We start with a nanobody of 115 residues, set against a peptidase A2 domain-containing protein from a Thermoprotei archaeon.

Here is the target: MKILYKRNMPIVRIRVKGLKGEKEYEAYLDTGASKCLVPEKDAEEIGLPYAGDMEIITGTGKDYIKLYKAIVKFLNKEYTILIFGKNLPEQAAIKAIVGRDILDNYKICFNGKAKEIEISELH

And here is the starting nanobody: QVQLQESGGGLVQAGGSLRLSCAVSGISSSDTIMYWYRQAPGKQRELVAIIGNKDFTMYADSAKGRFTISRDNTKNTVYLQMDNLKPEDTAVYYCNANWNGDRYWGQGTQVTVSS

Modelled complex:
């Protein structure tokens, strides 16, 4: 499967479903992230169950990020996973991230010259 | 061909319990997200419970603390244990699978809770 870049970035549309609703995102594919991420305010709005905090290490020391249970639709498949909830700055170019929790199910080639992603499911 | 068949519904007094079953064929229930929905007369169908990969579970507020979704992979069957039933739980209960981009529904099983 081939997917064109959006705004010169490897972006894929995802749907995140909770108990009270769902939201669609243009999400950045981030191999540096262990988990998907959506804004904390959105997680609460669509009723993603809170699943605790995770300790993270930042450049300024220890911090905590909230975890939520979610159903994430990616490339016509649904995943039940724990995702990060974190509010991003208003001016951020992207609001959502797809992490290795989903990406590890796929063989992915980033073709920067053609501005496209070649992606195939691992079985 | 994917098929879902619900069973275990019936008439029960308030405070009682029922266990619903959803027999799954044509796919492995462990490879998909399985849902229980219900629809009361004159109301829209509503989500009750979800079981995903590795027995990840979610419950609607109306079900929390009273209902338990579970799965027996050896029987390819999903269960909804319903305890402390209330008249407002009266509905047709449907199991649903989302597999390979398609949704599959069972025929439904009637649950009636008398006061």
């Amino acid at each position: 499967m081939k997917i064109l870049y959006k705004r010169n970035m490897p972006i894929v549309r995802i749907r995140v479903k909770g108990l009270k609703g769902e939201k669609e995102y243009e999400a950045y594919l981030d191999t540096g992230a262990s988990k998907c991420l959506v804004p904390e305010k959105d997680a609460e709005e669509i009723g993603l169950p809170y699943a605790g905090d995770m300790e993270i290490i930042t450049g300024t020391g220890k911090d905590y990020i909230k975890l939520y249970k979610a159903i994430v639709k990616f490339l016509n498949k649904e995943y039940t996973i724990l995702i990060f909830g974190k509010n991003l700055p208003e001016q951020a170019a992207i609001k959502a991230i797809v992490g290795r929790d989903i990406l590890d199910n796929y063989k992915i080639c980033f073709n920067g010259k053609a501005k496209e992603i070649e992606i195939s499911e691992l079985h | 061909q994917v098929q879902l068949q619900e069973s275990g519904g019936g008439l029960v007094q308030a405070g009682g319990s029922l266990r619903l079953s959803c027999a799954v064929s044509g796919i492995s229930s462990s490879d998909t997200i399985m849902y229980w929905y219900r629809q009361a007369p004159g109301k829209q169908r509503e989500l009750v419970a979800i079981i995903g990969n590795k027995d990840f579970t979610m419950y609607a507020d109306s079900a929390k603390g009273r209902f338990t979704i579970s799965r027996d992979n050896t029987k390819n069957t999903v269960y909804l244990q319903m305890d402390n039933l209330k008249p407002e739980d009266t509905a047709v209960y449907y199991c649903n699978a989302n597999w390979n981009g398609d949704r599959y529904w069972g025929q439904g099983t009637q649950v009636t809770v008398s006061s």

Residues are numbered sequentially along each chain, without an antibody scheme. Nobody has measured binding here, so every structure and outcome we discuss is a computed prediction.

The nanobody sits across the target's strands and neighbouring loops. From CDR1, Ile33 rests on the target's Glu78, Tyr79 and Thr80, while Tyr35 meets Ile71 and hydrogen-bonds to Glu78. From CDR2, Ile50 touches Ile71, Phe56 lies against Lys69, Thr80 and Ile81, and Met58 reaches Leu19, Pro49 and Lys69. CDR3 brings Asn98 and Arg103 to Glu78. We compare each mutant with the best design so far, which we call the reference. Mutations are always in the nanobody.

With Y59Q and R103K together, the predicted interaction is essentially unaffected. Position 59 in CDR2 only grazes the target's Leu19, before and after. Lys103 gives up the arginine's salt bridge to Glu78, but also its closeness to the positive Lys17, so loss and relief may cancel.

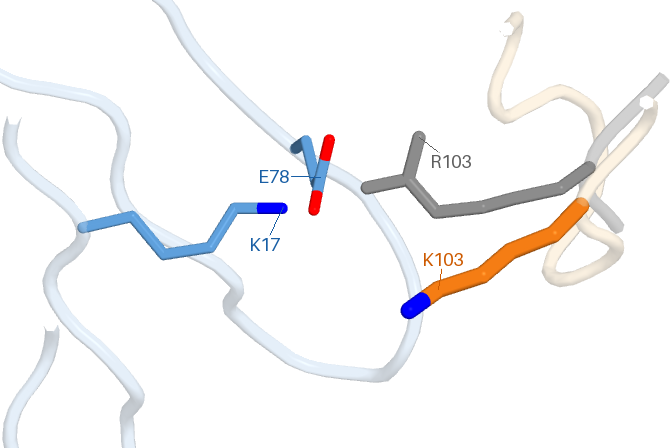
R103K beside the target's Lys17 and Glu78, with the old side chain gray, the new one orange and target residues blue. Throughout, dashed lines are the polar contacts of just the one model drawn; the text follows the consensus of the predictions, so the two can differ.

The Y59M mutant should bind about as well as the reference. Methionine brushes Leu19 as lightly as tyrosine does. The nanobody's Arg103 loses its salt bridge here too, at no apparent cost.

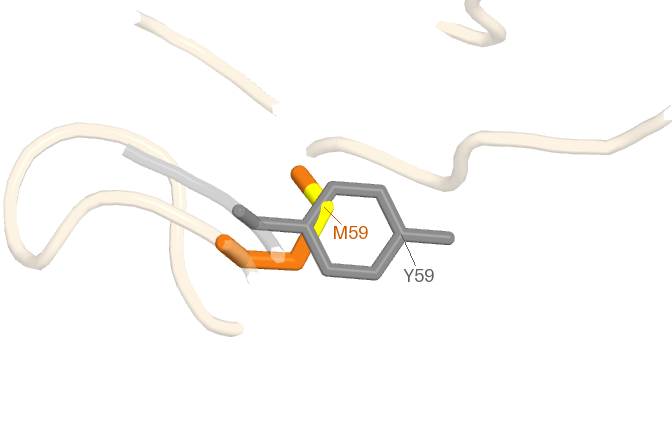
Y59M, with no target residue near enough to draw.

Against the reference, M34V with Y59M is predicted to bind better, and becomes our new reference. Position 34 in CDR1 has no lasting target contact with either side chain, but its neighbour Tyr35 now leans on the target's Lys17. Since Y59M alone is neutral, the valine or the pairing may help by repositioning that tyrosine.

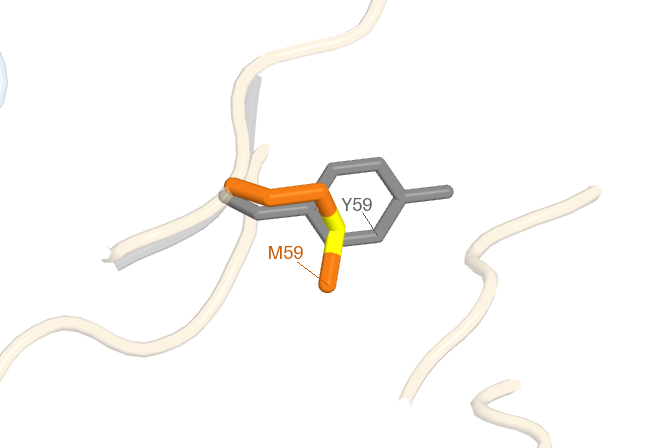
The Y59M half of the pair, with no target residue in drawing range.

G52E comes out as strongly affinity-reducing in the prediction. Gly52 in CDR2 just skims the target's Thr80, and with glutamate no reliable complex emerges. There may be no room for a long, charged side chain, or the loop may need glycine's flexibility.

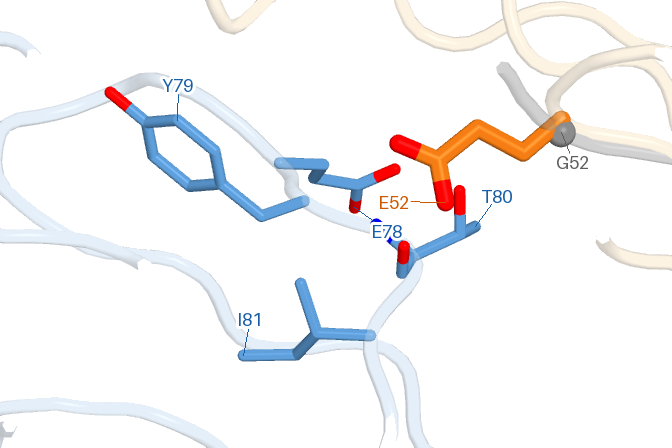
G52E laid onto the reference pose, beside the target's Glu78, Tyr79, Thr80 and Ile81.

In the model, F56G appears to compromise binding severely. The ring that covers the target's Lys69, Thr80 and Ile81 is gone, and the mutant has no dependable placement. Presumably that buried surface helps anchor CDR2.

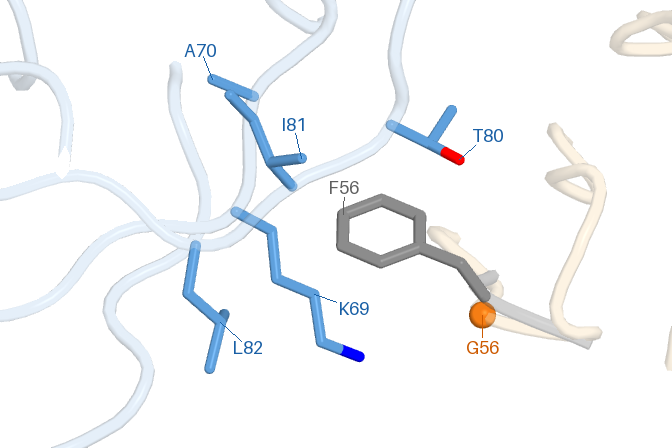
F56G on the reference pose, with the target's Lys69, Ala70, Thr80, Ile81 and Leu82.

Under I50V, the predicted interaction is favoured, and we carry this mutation forward. Valine keeps the contact with the target's Ile71, while the nanobody's Phe56 and Met58 both gain contact with Ala70. Removing one carbon plausibly lets CDR2 settle closer.

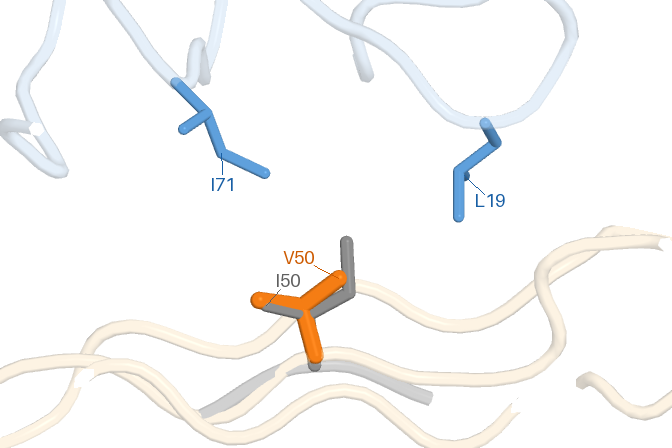
I50V with the target's Leu19 and Ile71.

The S28F mutant should bind much as the reference does. Neither serine nor phenylalanine at this CDR1 position stays in touch with the target, so the added ring has no partner.

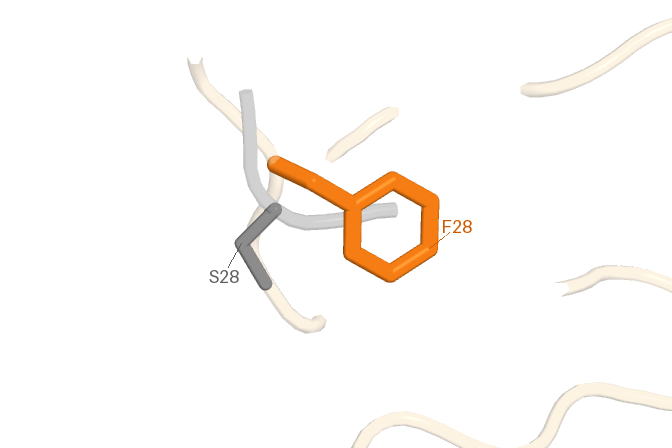
S28F, with no target residue close enough to show.

Compared with the reference, S28F, K54G and N100E together are expected to bind about equally well. Positions 28 and 54 stay clear of the target, and Glu100 in CDR3 gains only a glancing touch on its Asn76.

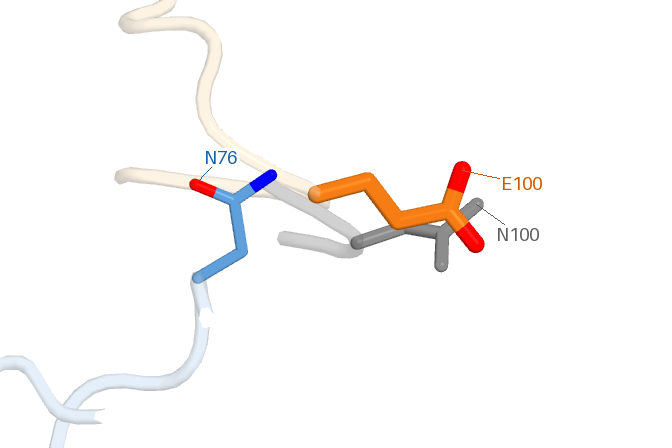
N100E near the target's Asn76.

We can class Y35Q, N98E and R103K together as roughly affinity-neutral in the model. Gln35 trades tyrosine's packing and its bond to Glu78 for a hydrogen bond to the target's Lys17. Glu98 forms salt bridges with Arg15 and Lys17, but sits against the negative Glu78. Lys103 loses the bridge to Glu78 and lies near both positive residues. These gains and penalties seem to balance.

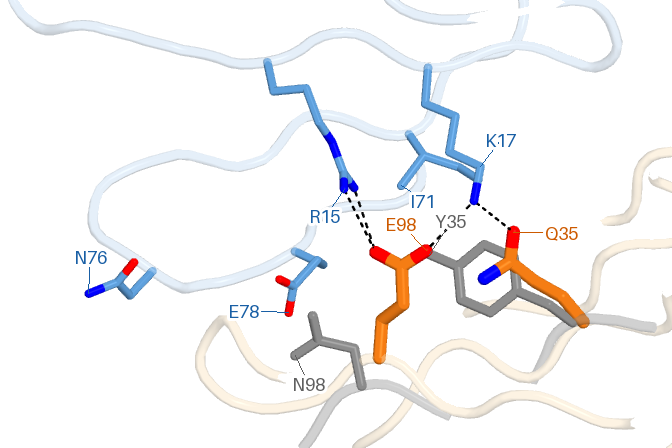
N98E and Y35Q among the target's Arg15, Lys17, Ile71, Asn76 and Glu78.

By prediction, combining F56H, M58E and G101H badly compromises binding, leaving no trustworthy pose. In the reference, Phe56 and Met58 cover the target from Leu19 and Pro49 across to Ile81, while Gly101 hardly reaches Asn76. Making two nonpolar contacts polar is a likely cause, though this mutant cannot apportion the blame.

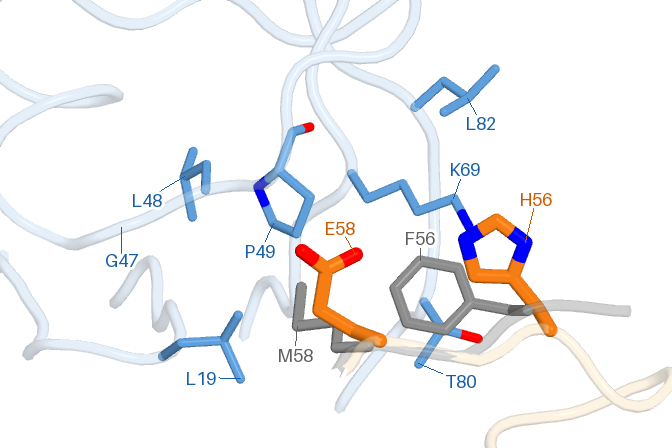
M58E and F56H laid onto the reference pose, near target residues including Leu19, Pro49, Lys69 and Thr80.

With M59Y, N98D and D102K, the computed interaction is little changed. Asp98 finds a salt bridge to the target's Lys73, but presses against the like-charged Glu78. Position 59 still grazes Leu19, and 102 stays off the target. Phe56 and Met58 lose Ala70, so again we may be seeing a trade.

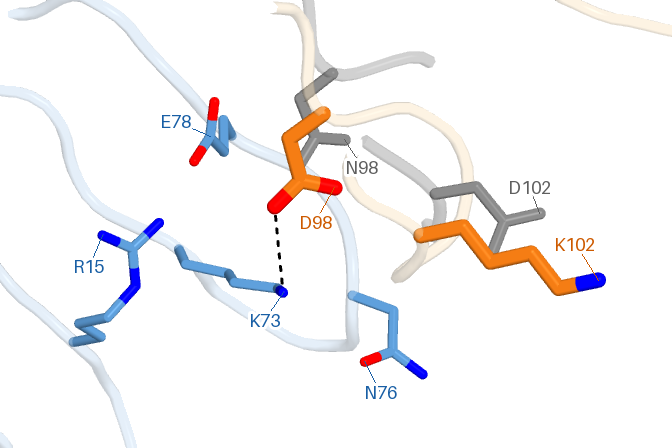
N98D and D102K with the target's Arg15, Lys73, Asn76 and Glu78.

The I33K mutant should bind far less avidly than the reference. Isoleucine fits against the target's Glu78, Tyr79 and Thr80, and lysine yields no convincing complex. Despite the nearby acid, this spot seems to need branched, nonpolar packing more than a positive charge.

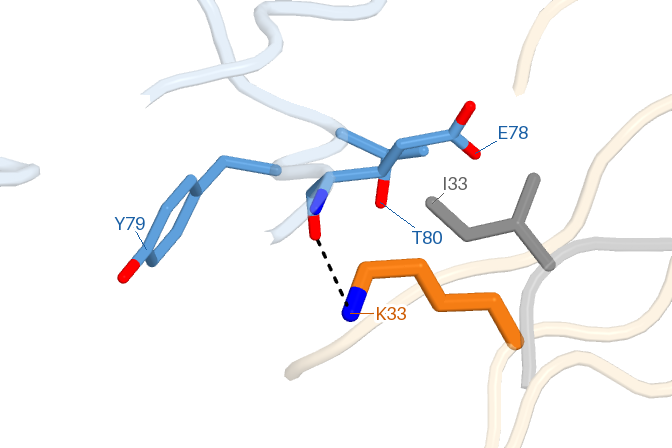
I33K beside the target's Glu78, Tyr79 and Thr80.

Versus the reference, W99H, N100E and R103S together are predicted to bind better, and all three are carried forward. None of these new CDR3 side chains holds a steady target contact. Ser103 drops both the bridge to Glu78 and the like-charge encounter with Lys17. Less positive charge near Lys17 could help, but the contacts do not explain the gain, and no one mutation can take the credit.

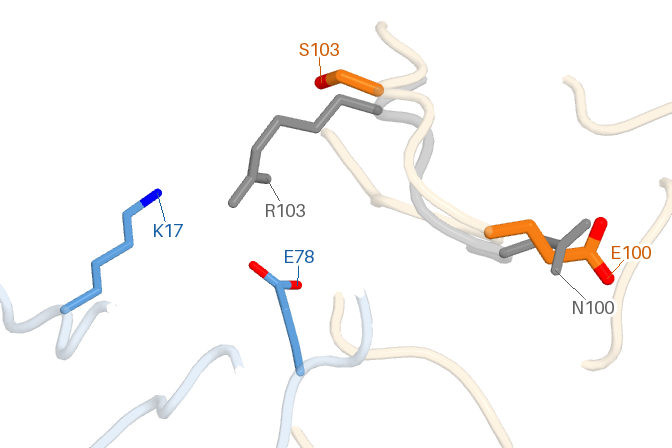
R103S and N100E, with the target's Lys17 and Glu78.

F56H on its own is sharply affinity-reducing in the model. Phe56 by now touches the target's Lys69, Ala70, Ile71, Thr80 and Ile81, whereas histidine scarcely reaches Thr80. The nanobody's Met58 loses Ala70 too. A smaller, polar ring seems a poor substitute on this patch.

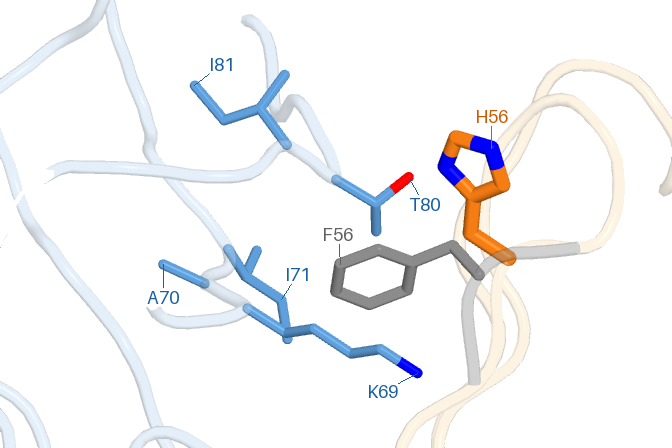
F56H with the target's Lys69, Ala70, Ile71, Thr80 and Ile81.

The prediction for Y35E is that binding suffers heavily, with no reliable pose. Tyrosine lies against the target's Lys17 and Ile71 and hydrogen-bonds to Glu78. Since similarly sized glutamine is tolerated in a combination, the trouble may be a negative charge facing Glu78.

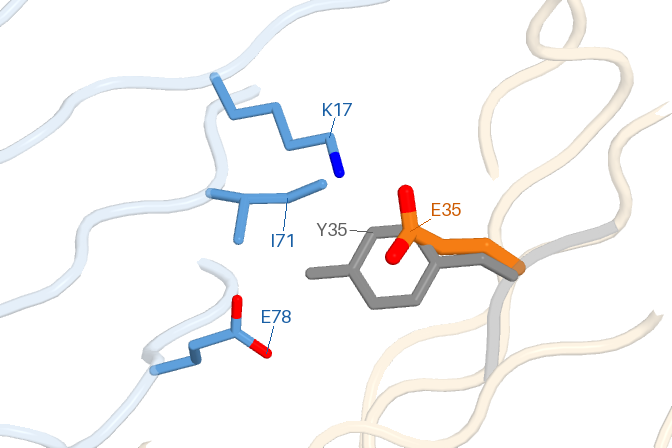
Y35E laid onto the reference pose, by the target's Lys17, Ile71 and Glu78.

Under F56V, the predicted interaction is disfavoured, though less drastically than with glycine or histidine. Of phenylalanine's target contacts, valine keeps only Thr80. The nanobody's Asn53 gains a hydrogen bond to the Thr80 backbone, but Met58 loses Ala70. Nonpolar character seems to help, but valine lacks the reach.

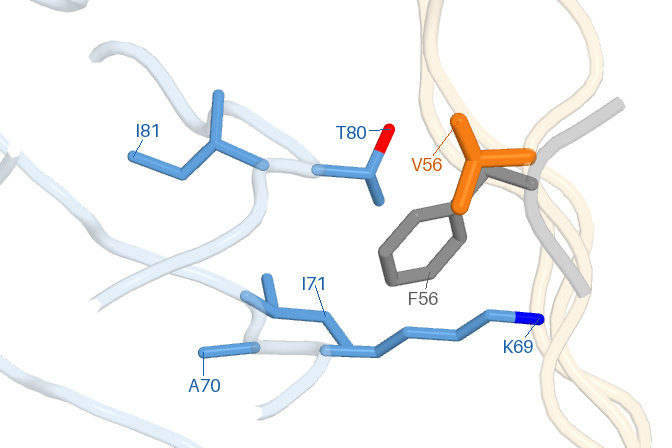
F56V with the target's Lys69, Ala70, Ile71, Thr80 and Ile81.

The mutant carrying Y35F, T57Q and N98H should bind much less avidly than the reference, and finds no dependable placement. It removes the Tyr35 hydroxyl and replaces Asn98, both hydrogen-bond partners of the target's Glu78. Thr57 bonds to Lys69 through the backbone, which a substitution need not disrupt. Disturbing the bonds to Glu78 is a plausible cause, but we cannot separate the three.

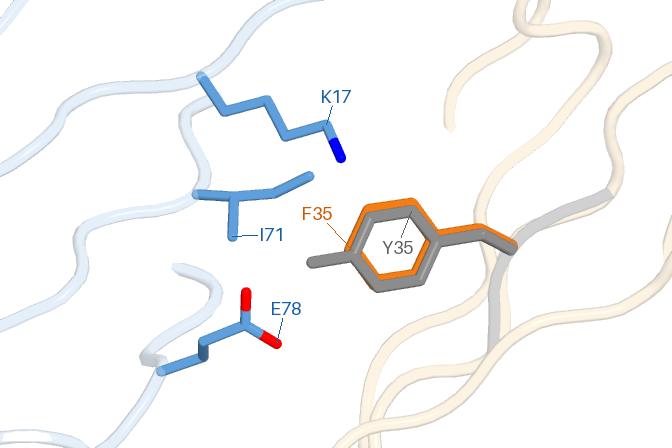
Y35F on the reference pose, with the target's Lys17, Ile71 and Glu78.

Against the reference, K54G is expected to bind about equally well. This CDR2 position makes no sustained target contact as lysine or glycine, and the reference stands.

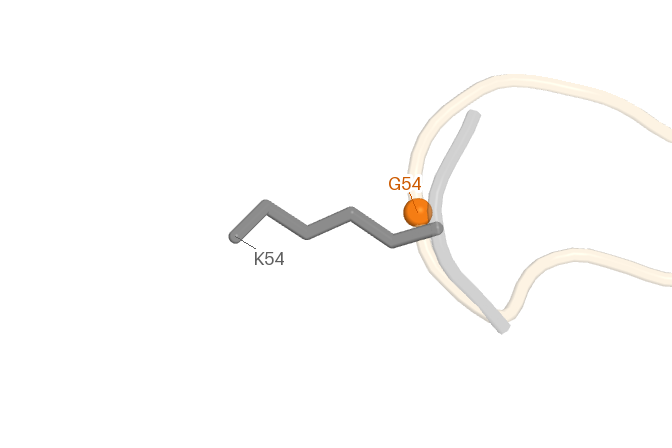
K54G, with no target residue within drawing distance.

Our best design, then, carries M34V, I50V, Y59M, W99H, N100E and R103S. It is predicted to bind far better than the start, with a confidently modelled interface that now includes a hydrogen bond from framework Tyr37 to the target's Lys17.

Its sequence is: QVQLQESGGGLVQAGGSLRLSCAVSGISSSDTIVYWYRQAPGKQRELVAVIGNKDFTMMADSAKGRFTISRDNTKNTVYLQMDNLKPEDTAVYYCNANHEGDSYWGQGTQVTVSS

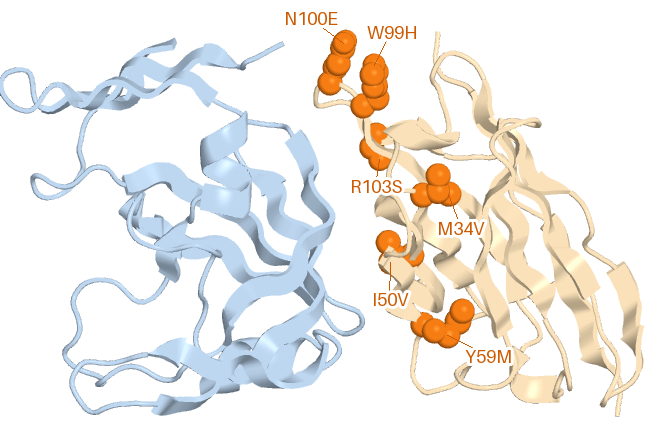
The final complex, with the target pale blue, the nanobody pale orange and side chains that differ from the start as orange spheres.

So what does this target want from a binder? The predictions favour a large, nonpolar ring at position 56, covering the target's Lys69 to Ile71, Thr80 and Ile81. They favour branched, nonpolar Ile33 against Glu78 to Thr80, and the compact Val50 against Ile71. Met58 and framework Leu47 supply nonpolar cover for Leu19, though neither is tested alone. Around the target's Lys17 and Glu78, the preferred design uses uncharged hydrogen-bonding side chains, namely Tyr35, Tyr37 and Asn98.

The changes to avoid, on these predictions, are a smaller or polar residue at 56, lysine at 33, and glutamate at 35 or in place of Gly52. Extra salt bridges from position 98 bring no net gain in the combinations tried, and the one from 103 appears dispensable. The predicted gains come from keeping the central contacts and adjusting the residues around them.